Student: The target is the putative Xre family DNA-binding protein from Nocardia asteroides.

Target sequence: MAEHSSMDDLRRERRSRPDFDAAEYEAGRAEAILAIELAQAIRELRLELGLTQTQLAERAGLRQPEISRLESGGGTPTIGMLERLAHALEVRFVARFEKFDAA

Starting binder: SKILYDKERLANLMAGLALNVAKEAGASASDITPTKPPPSPEEIREELEGKPGIYGEMTAKNKNGETITIRFAIAIDENGRLREIVIIITIES

Modelled complex:
């Protein structure tokens, strides 16, 4: 059934406007929400272990302001930071990099 | 007082980890596409030792046009505490 409604027309017009990038806007929102989820996991694991942010930082080889920023959703940790945080939070972290040689 | 991870929160955590890994490998968040249903526990059972969890696979393209495949497994214990994260990154030129 190929019916159009005014809502479909309005959505098409918004996506075609030159100064609006709906896909990039939605990707930015999704990234922010997911940064909050990671931040909350770090904080919850830290508190479960009874650690202060300074104690977690010492365990992870980071500085306390870095922990504070991450727990506030203010950063994108590298894989190396994630590995050190996971070990400090008593989570087993395994990261493997495999190179695939295309024939 | 432990916080249990439900299926939705585990999926969000996995997606957030995937975004961080893809960005470190040179992709943007808009370039990440789920490629298939999560792999079965059998395919990565050794890494999780049979623990319950969530699995996923995503692809992205980096700025050099190389395909990055990221496979994830996140395991929780019987109390819902996060115990293990396994990430396998493959770069195809």

Tutor: All structures here are modeled, and every effect on binding is a prediction rather than a measurement.

Student: Would K23S+L82D+I87Y set this binder back? K23 forms a salt bridge with target E31, and binder L82 rests on target V91. I87 contacts target F93 and makes backbone hydrogen bonds with V94 and R96.

Tutor: Yes, predicted binding worsens sharply, so the starting design remains the current lead. No reliable bound arrangement emerges, and none of the three mutations can be singled out.

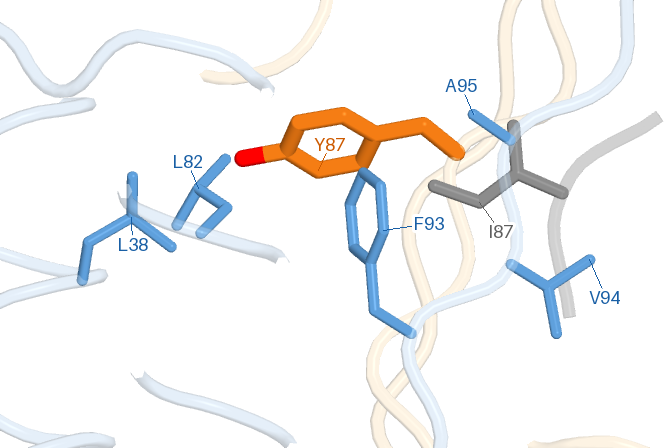
I87Y is shown with the old side chain gray, the new one orange, and target residues, including L38, F93 and A95, blue. Throughout, dashed lines are the polar contacts of just the one model drawn; the description keeps to bonds found in a majority of the models.

Student: How does N20S+I87L affect affinity? It changes the same strand position, plus N20, which lies against target T76.

Tutor: Predicted affinity increases, making this the current lead. S20 hydrogen-bonds to the backbone of target P77, while L87 keeps the strand pairing and packs against target A95 as well as F93. Either could be responsible.

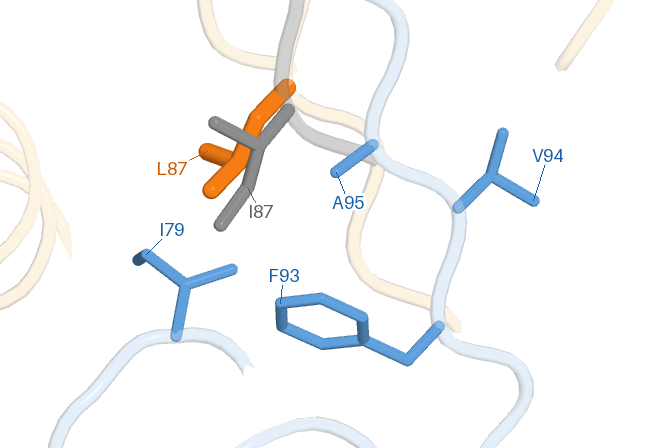
I87L is shown with target I79, F93, V94 and A95.

Student: Would L87Y, replacing that leucine against target F93 and A95, be preferred over the current lead?

Tutor: No, the lead is predicted to bind far better. Tyrosine alone is enough to leave no credible complex, probably because its large ring cannot fit this hydrophobic space.

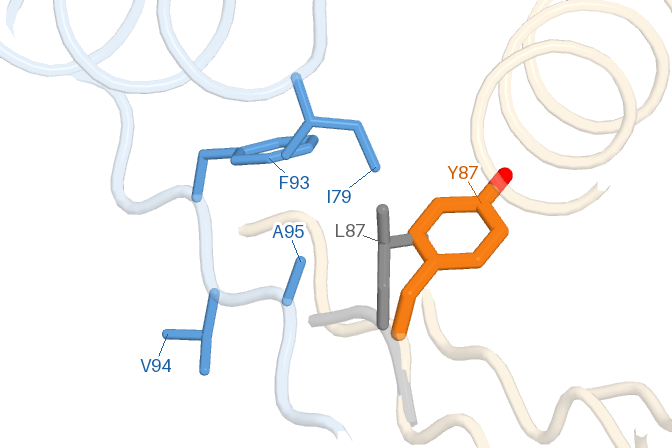
L87Y is shown with target I79, F93, V94 and A95.

Student: Would E8D+L87E be a step backward? It replaces the same leucine, along with E8, which has no stable target contact.

Tutor: Yes, a large one in the predictions, with no dependable docking. Burying a charge beside target F93 is the likely cost, though E8D is not separated from it.

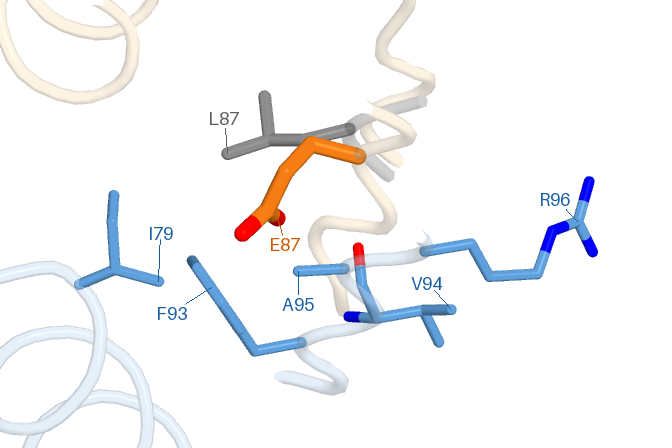
L87E is overlaid on the earlier pose, near target I79, F93 and A95.

Student: What does G16A do to affinity? This glycine in the binder's first helix only grazes target L34.

Tutor: Computed affinity increases, and the mutation is kept. The added methyl group packs against target L34, and alanine may also steady the helix.

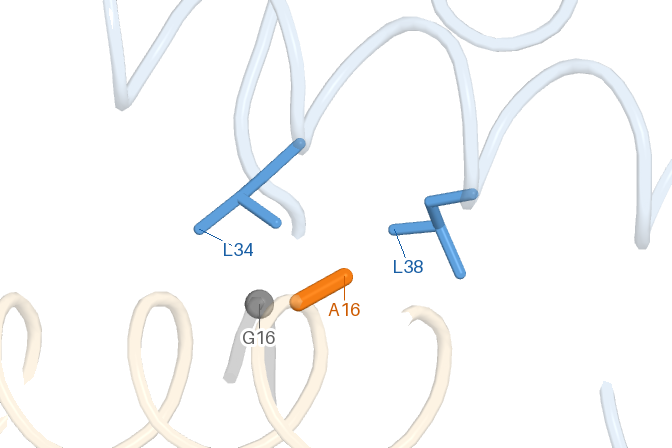
G16A is shown with target L34 and L38.

Student: Would A25L beat the current lead? A25, in the same helix, makes no lasting target contact.

Tutor: Yes, it is predicted to bind better and becomes the lead. L25 has no consistent contact at this step either, so the contacts don't explain the gain.

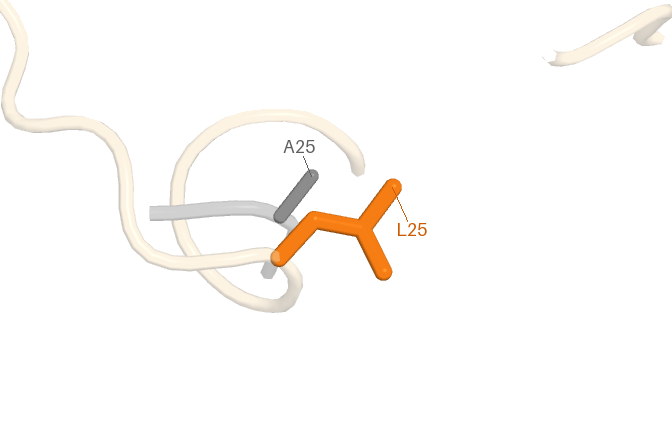
A25L is shown with no target residue close enough to draw.

Student: Would I3L be a setback? In the current lead, this loop residue has no regular partner on the target.

Tutor: No, the prediction is more like standing still, so I3 stays. Leucine reaches target E44 and L45, but that packing apparently adds little.

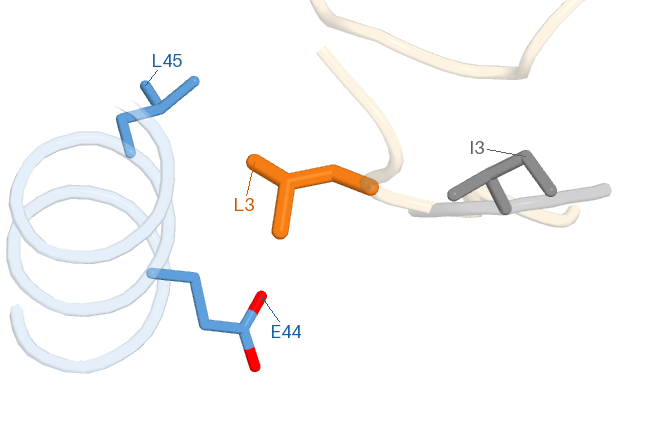
I3L is shown near target E44 and L45, with the old binder overlaid on the new pose.

Student: Evaluate N64K, at another loop position without steady target contact.

Tutor: There is no discernible effect on predicted affinity, and N64 stays. Lysine finds no partner either, which probably explains why.

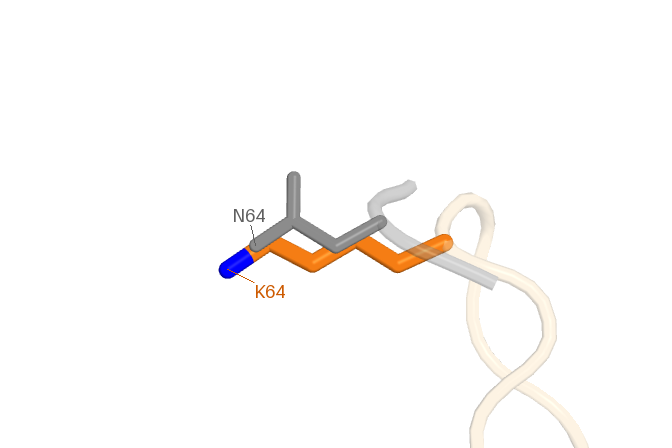
N64K is shown with no target residue within drawing range.

Student: Would S20A+P41H+E47K be preferred? S20 now only brushes target T76, P77 and L82, P41 has no stable contact, and E47 forms a salt bridge with target R96.

Tutor: Yes, modeled binding improves, and all three carry forward. A20 brushes the same residues, H41 skims target E98, and K47 loses the bridge, while binder R9 gains one to target E37. Alanine may suit the helix better, but its share is unknown.

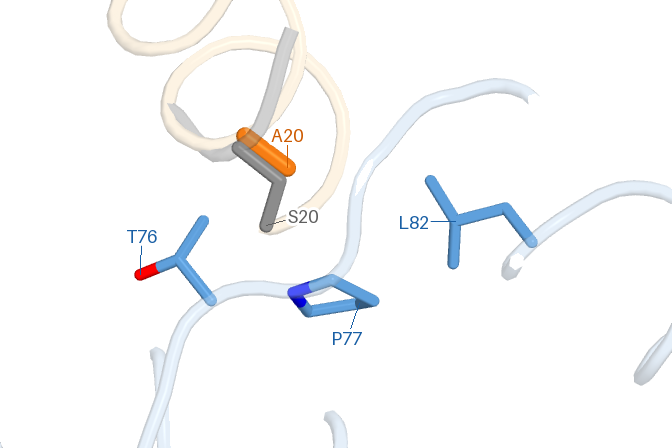
S20A is shown with target T76, P77 and L82.

Student: Would V21I be a step backward? V21 sits against target I79.

Tutor: No, predicted binding holds level, and V21 stays. Isoleucine also meets target I79, so valine seems to supply enough hydrophobic surface already.

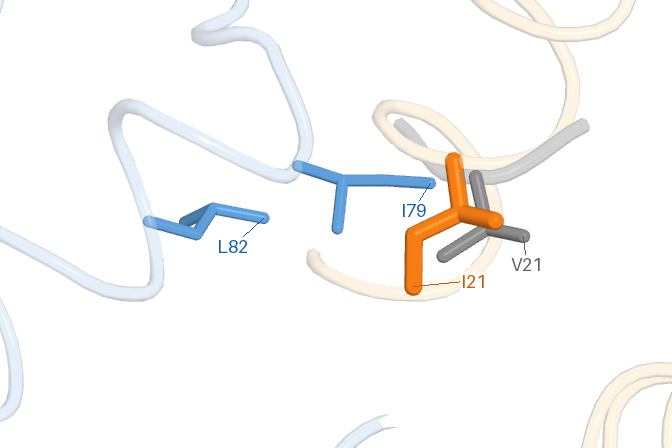
V21I is shown with target I79 and L82.

Student: How does G53P+R81K+L87I affect affinity? G53 has no steady contact, and L87 lies against target F93 and A95. R81 touches target L45, pairs with E48, and hydrogen-bonds to the target backbone at L89 and E90.

Tutor: Predicted affinity decreases, so the lead stands. I87 keeps leucine's contacts, but K81 merely grazes target E48 and L49, and binder E43 loses its bridge to target R96. Lysine probably cannot reproduce arginine's spread of hydrogen bonds, although the other mutations may contribute.

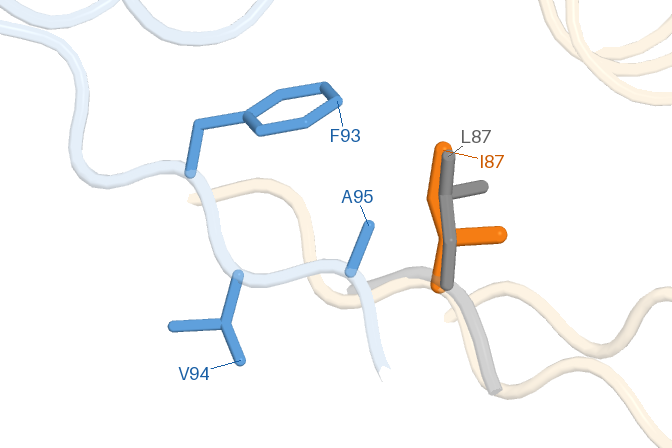
L87I is shown with target F93, V94 and A95.

Student: Would R83Q+I89L+E92D engage the target better? R83 pairs its backbone with target R92, I89 does so with target R96 and E98 while touching F97, and binder E92 rests on target F100.

Tutor: No, the current lead is predicted to bind better. Binder Q83 and L89 preserve their contacts, but D92 loses target F100, and binder R81 loses its bond to target E90. Aspartate may be too short, though it is not isolated here.

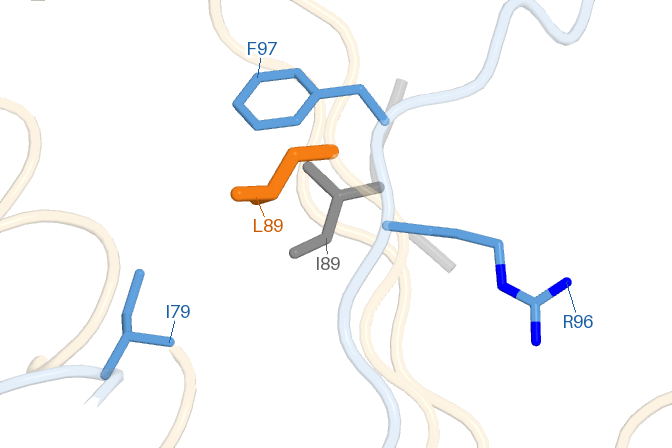
I89L is shown with target I79, R96 and F97.

Student: Would E92F, changing just that glutamate on target F100, set the binder back?

Tutor: No, computed binding is about the same, and E92 stays. Phenylalanine also packs against target F100, and binder T90 and I91 gain hydrogen bonds to the target strand. Losing the bridge from binder R9 to target E37 might offset that.

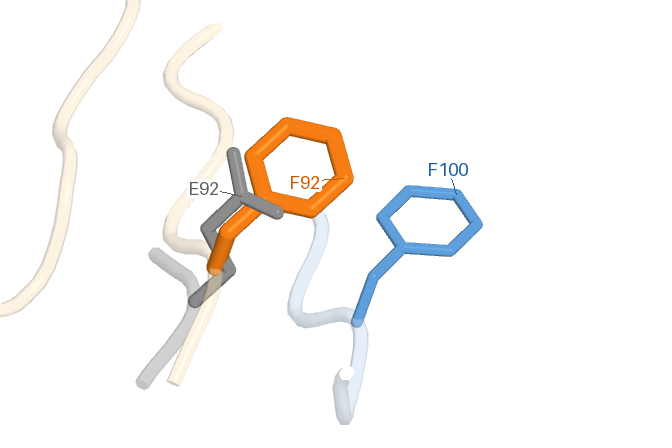
E92F is shown with target F100.

Student: Evaluate E84L. This glutamate lies along target R92 and forms a salt bridge with it.

Tutor: Predicted affinity falls steeply, with no trustworthy bound pose, so E84 stays. Leucine offers packing but no charge, which suggests that the salt bridge matters.

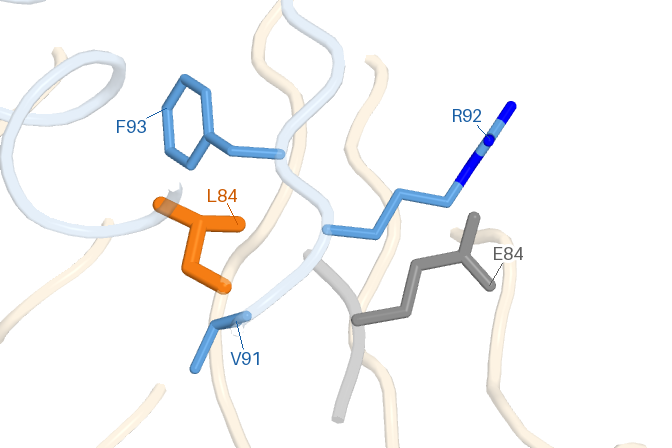
E84L is overlaid on the earlier pose, near target V91, R92 and F93.

Student: Would the reversal K47E be preferred? K47 has no lasting target contact.

Tutor: No, neither is predicted to bind better, so K47 remains. Glutamate bridges to target R92, while binder R9 loses its bridge to target E37. The tie suggests that the earlier gain owes more to S20A or P41H.

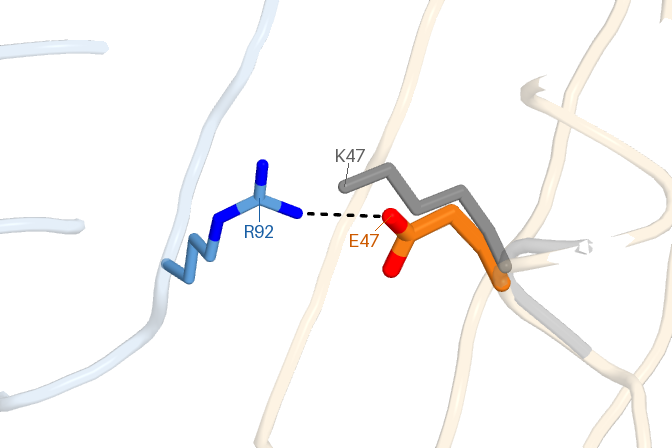
K47E is shown with target R92.

Student: Would P38D+K47E be a step backward? Neither original residue holds a steady target contact.

Tutor: No, modeled binding stands still, and the lead is unchanged. The same exchange of salt bridges appears, and D38 finds no partner, so its charge seems to add nothing.

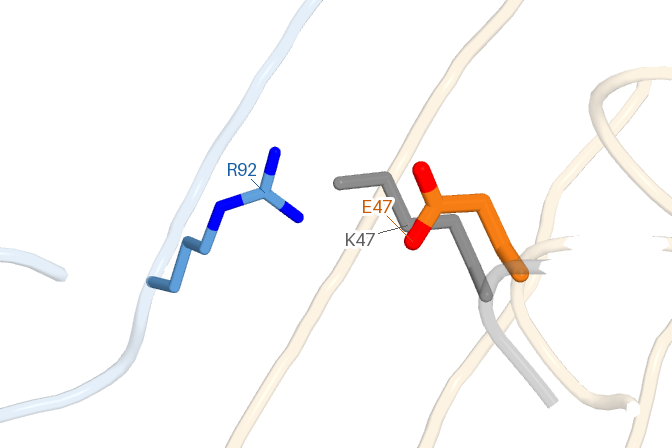
K47E, from the paired mutations, is shown with target R92.

Student: What does N12L+L82F+I85L do to affinity? N12 touches target E37, and binder L82 touches target V91. I85 packs against target V91 and F93 and pairs with the backbone of R92 and V94.

Tutor: Predicted affinity decreases greatly, and none is kept. L12 adds target L34 and F82 adds target L45, but L85 loses target V91, and binder R81 loses its bonds to the target backbone. The reshaped side chains may displace the R81 loop, though no single mutation can be blamed.

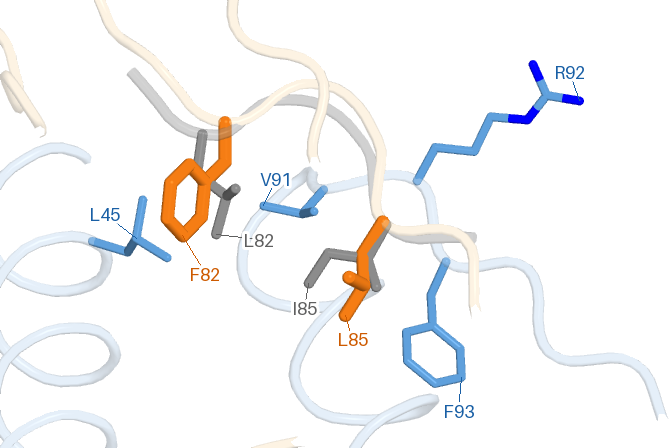
I85L and L82F are shown with target L45, V91, R92 and F93.

Student: Would L17I be preferred over the current lead? L17 packs against target L82.

Tutor: No, they tie in the predictions, so L17 stays. Isoleucine only skims target L82, while binder A20 settles against target P77, perhaps compensating.

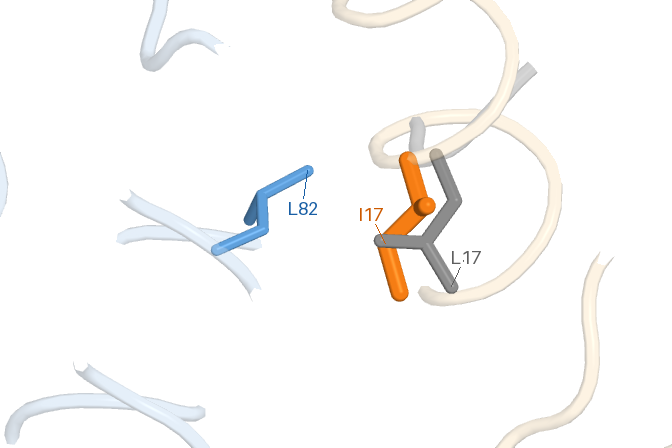
L17I is shown with target L82.

Student: Which design is best overall?

Tutor: The current lead, G16A+N20A+A25L+P41H+E47K+I87L, is predicted to bind far better than the start. Its interface is modeled with confidence, and there L25 does reach target F97.

Final binder: SKILYDKERLANLMAALALAVAKELGASASDITPTKPPPSHEEIREKLEGKPGIYGEMTAKNKNGETITIRFAIAIDENGRLREIVLIITIES

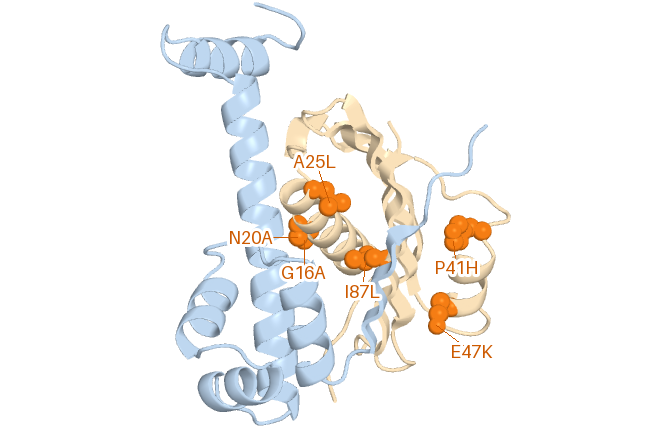
The final complex shows the target in pale blue and the binder in pale orange, with side chains that differ from the start as orange spheres.

Student: What does this target want from a binder?

Tutor: The predictions favor a binder strand paired with the target backbone from R92 to E98, with aliphatic side chains at binder 85, 87 and 89 covering target V91, F93, A95 and F97. Beside them, they favor glutamate at 84 for target R92, and probably arginine at 81 for target E48 and the backbone of L89 and E90.

On the binder's first helix, they favor alanine at 16 against target L34 and leucine at 25, with valine or isoleucine at 21 against target I79. Changes at binder 3, 38, 47 and 64 offer little, even when they add contacts. The predictions argue against tyrosine or, probably, a charge at 87, against a hydrophobic replacement at 84, and against extra packing that comes at the expense of R81's hydrogen bonds.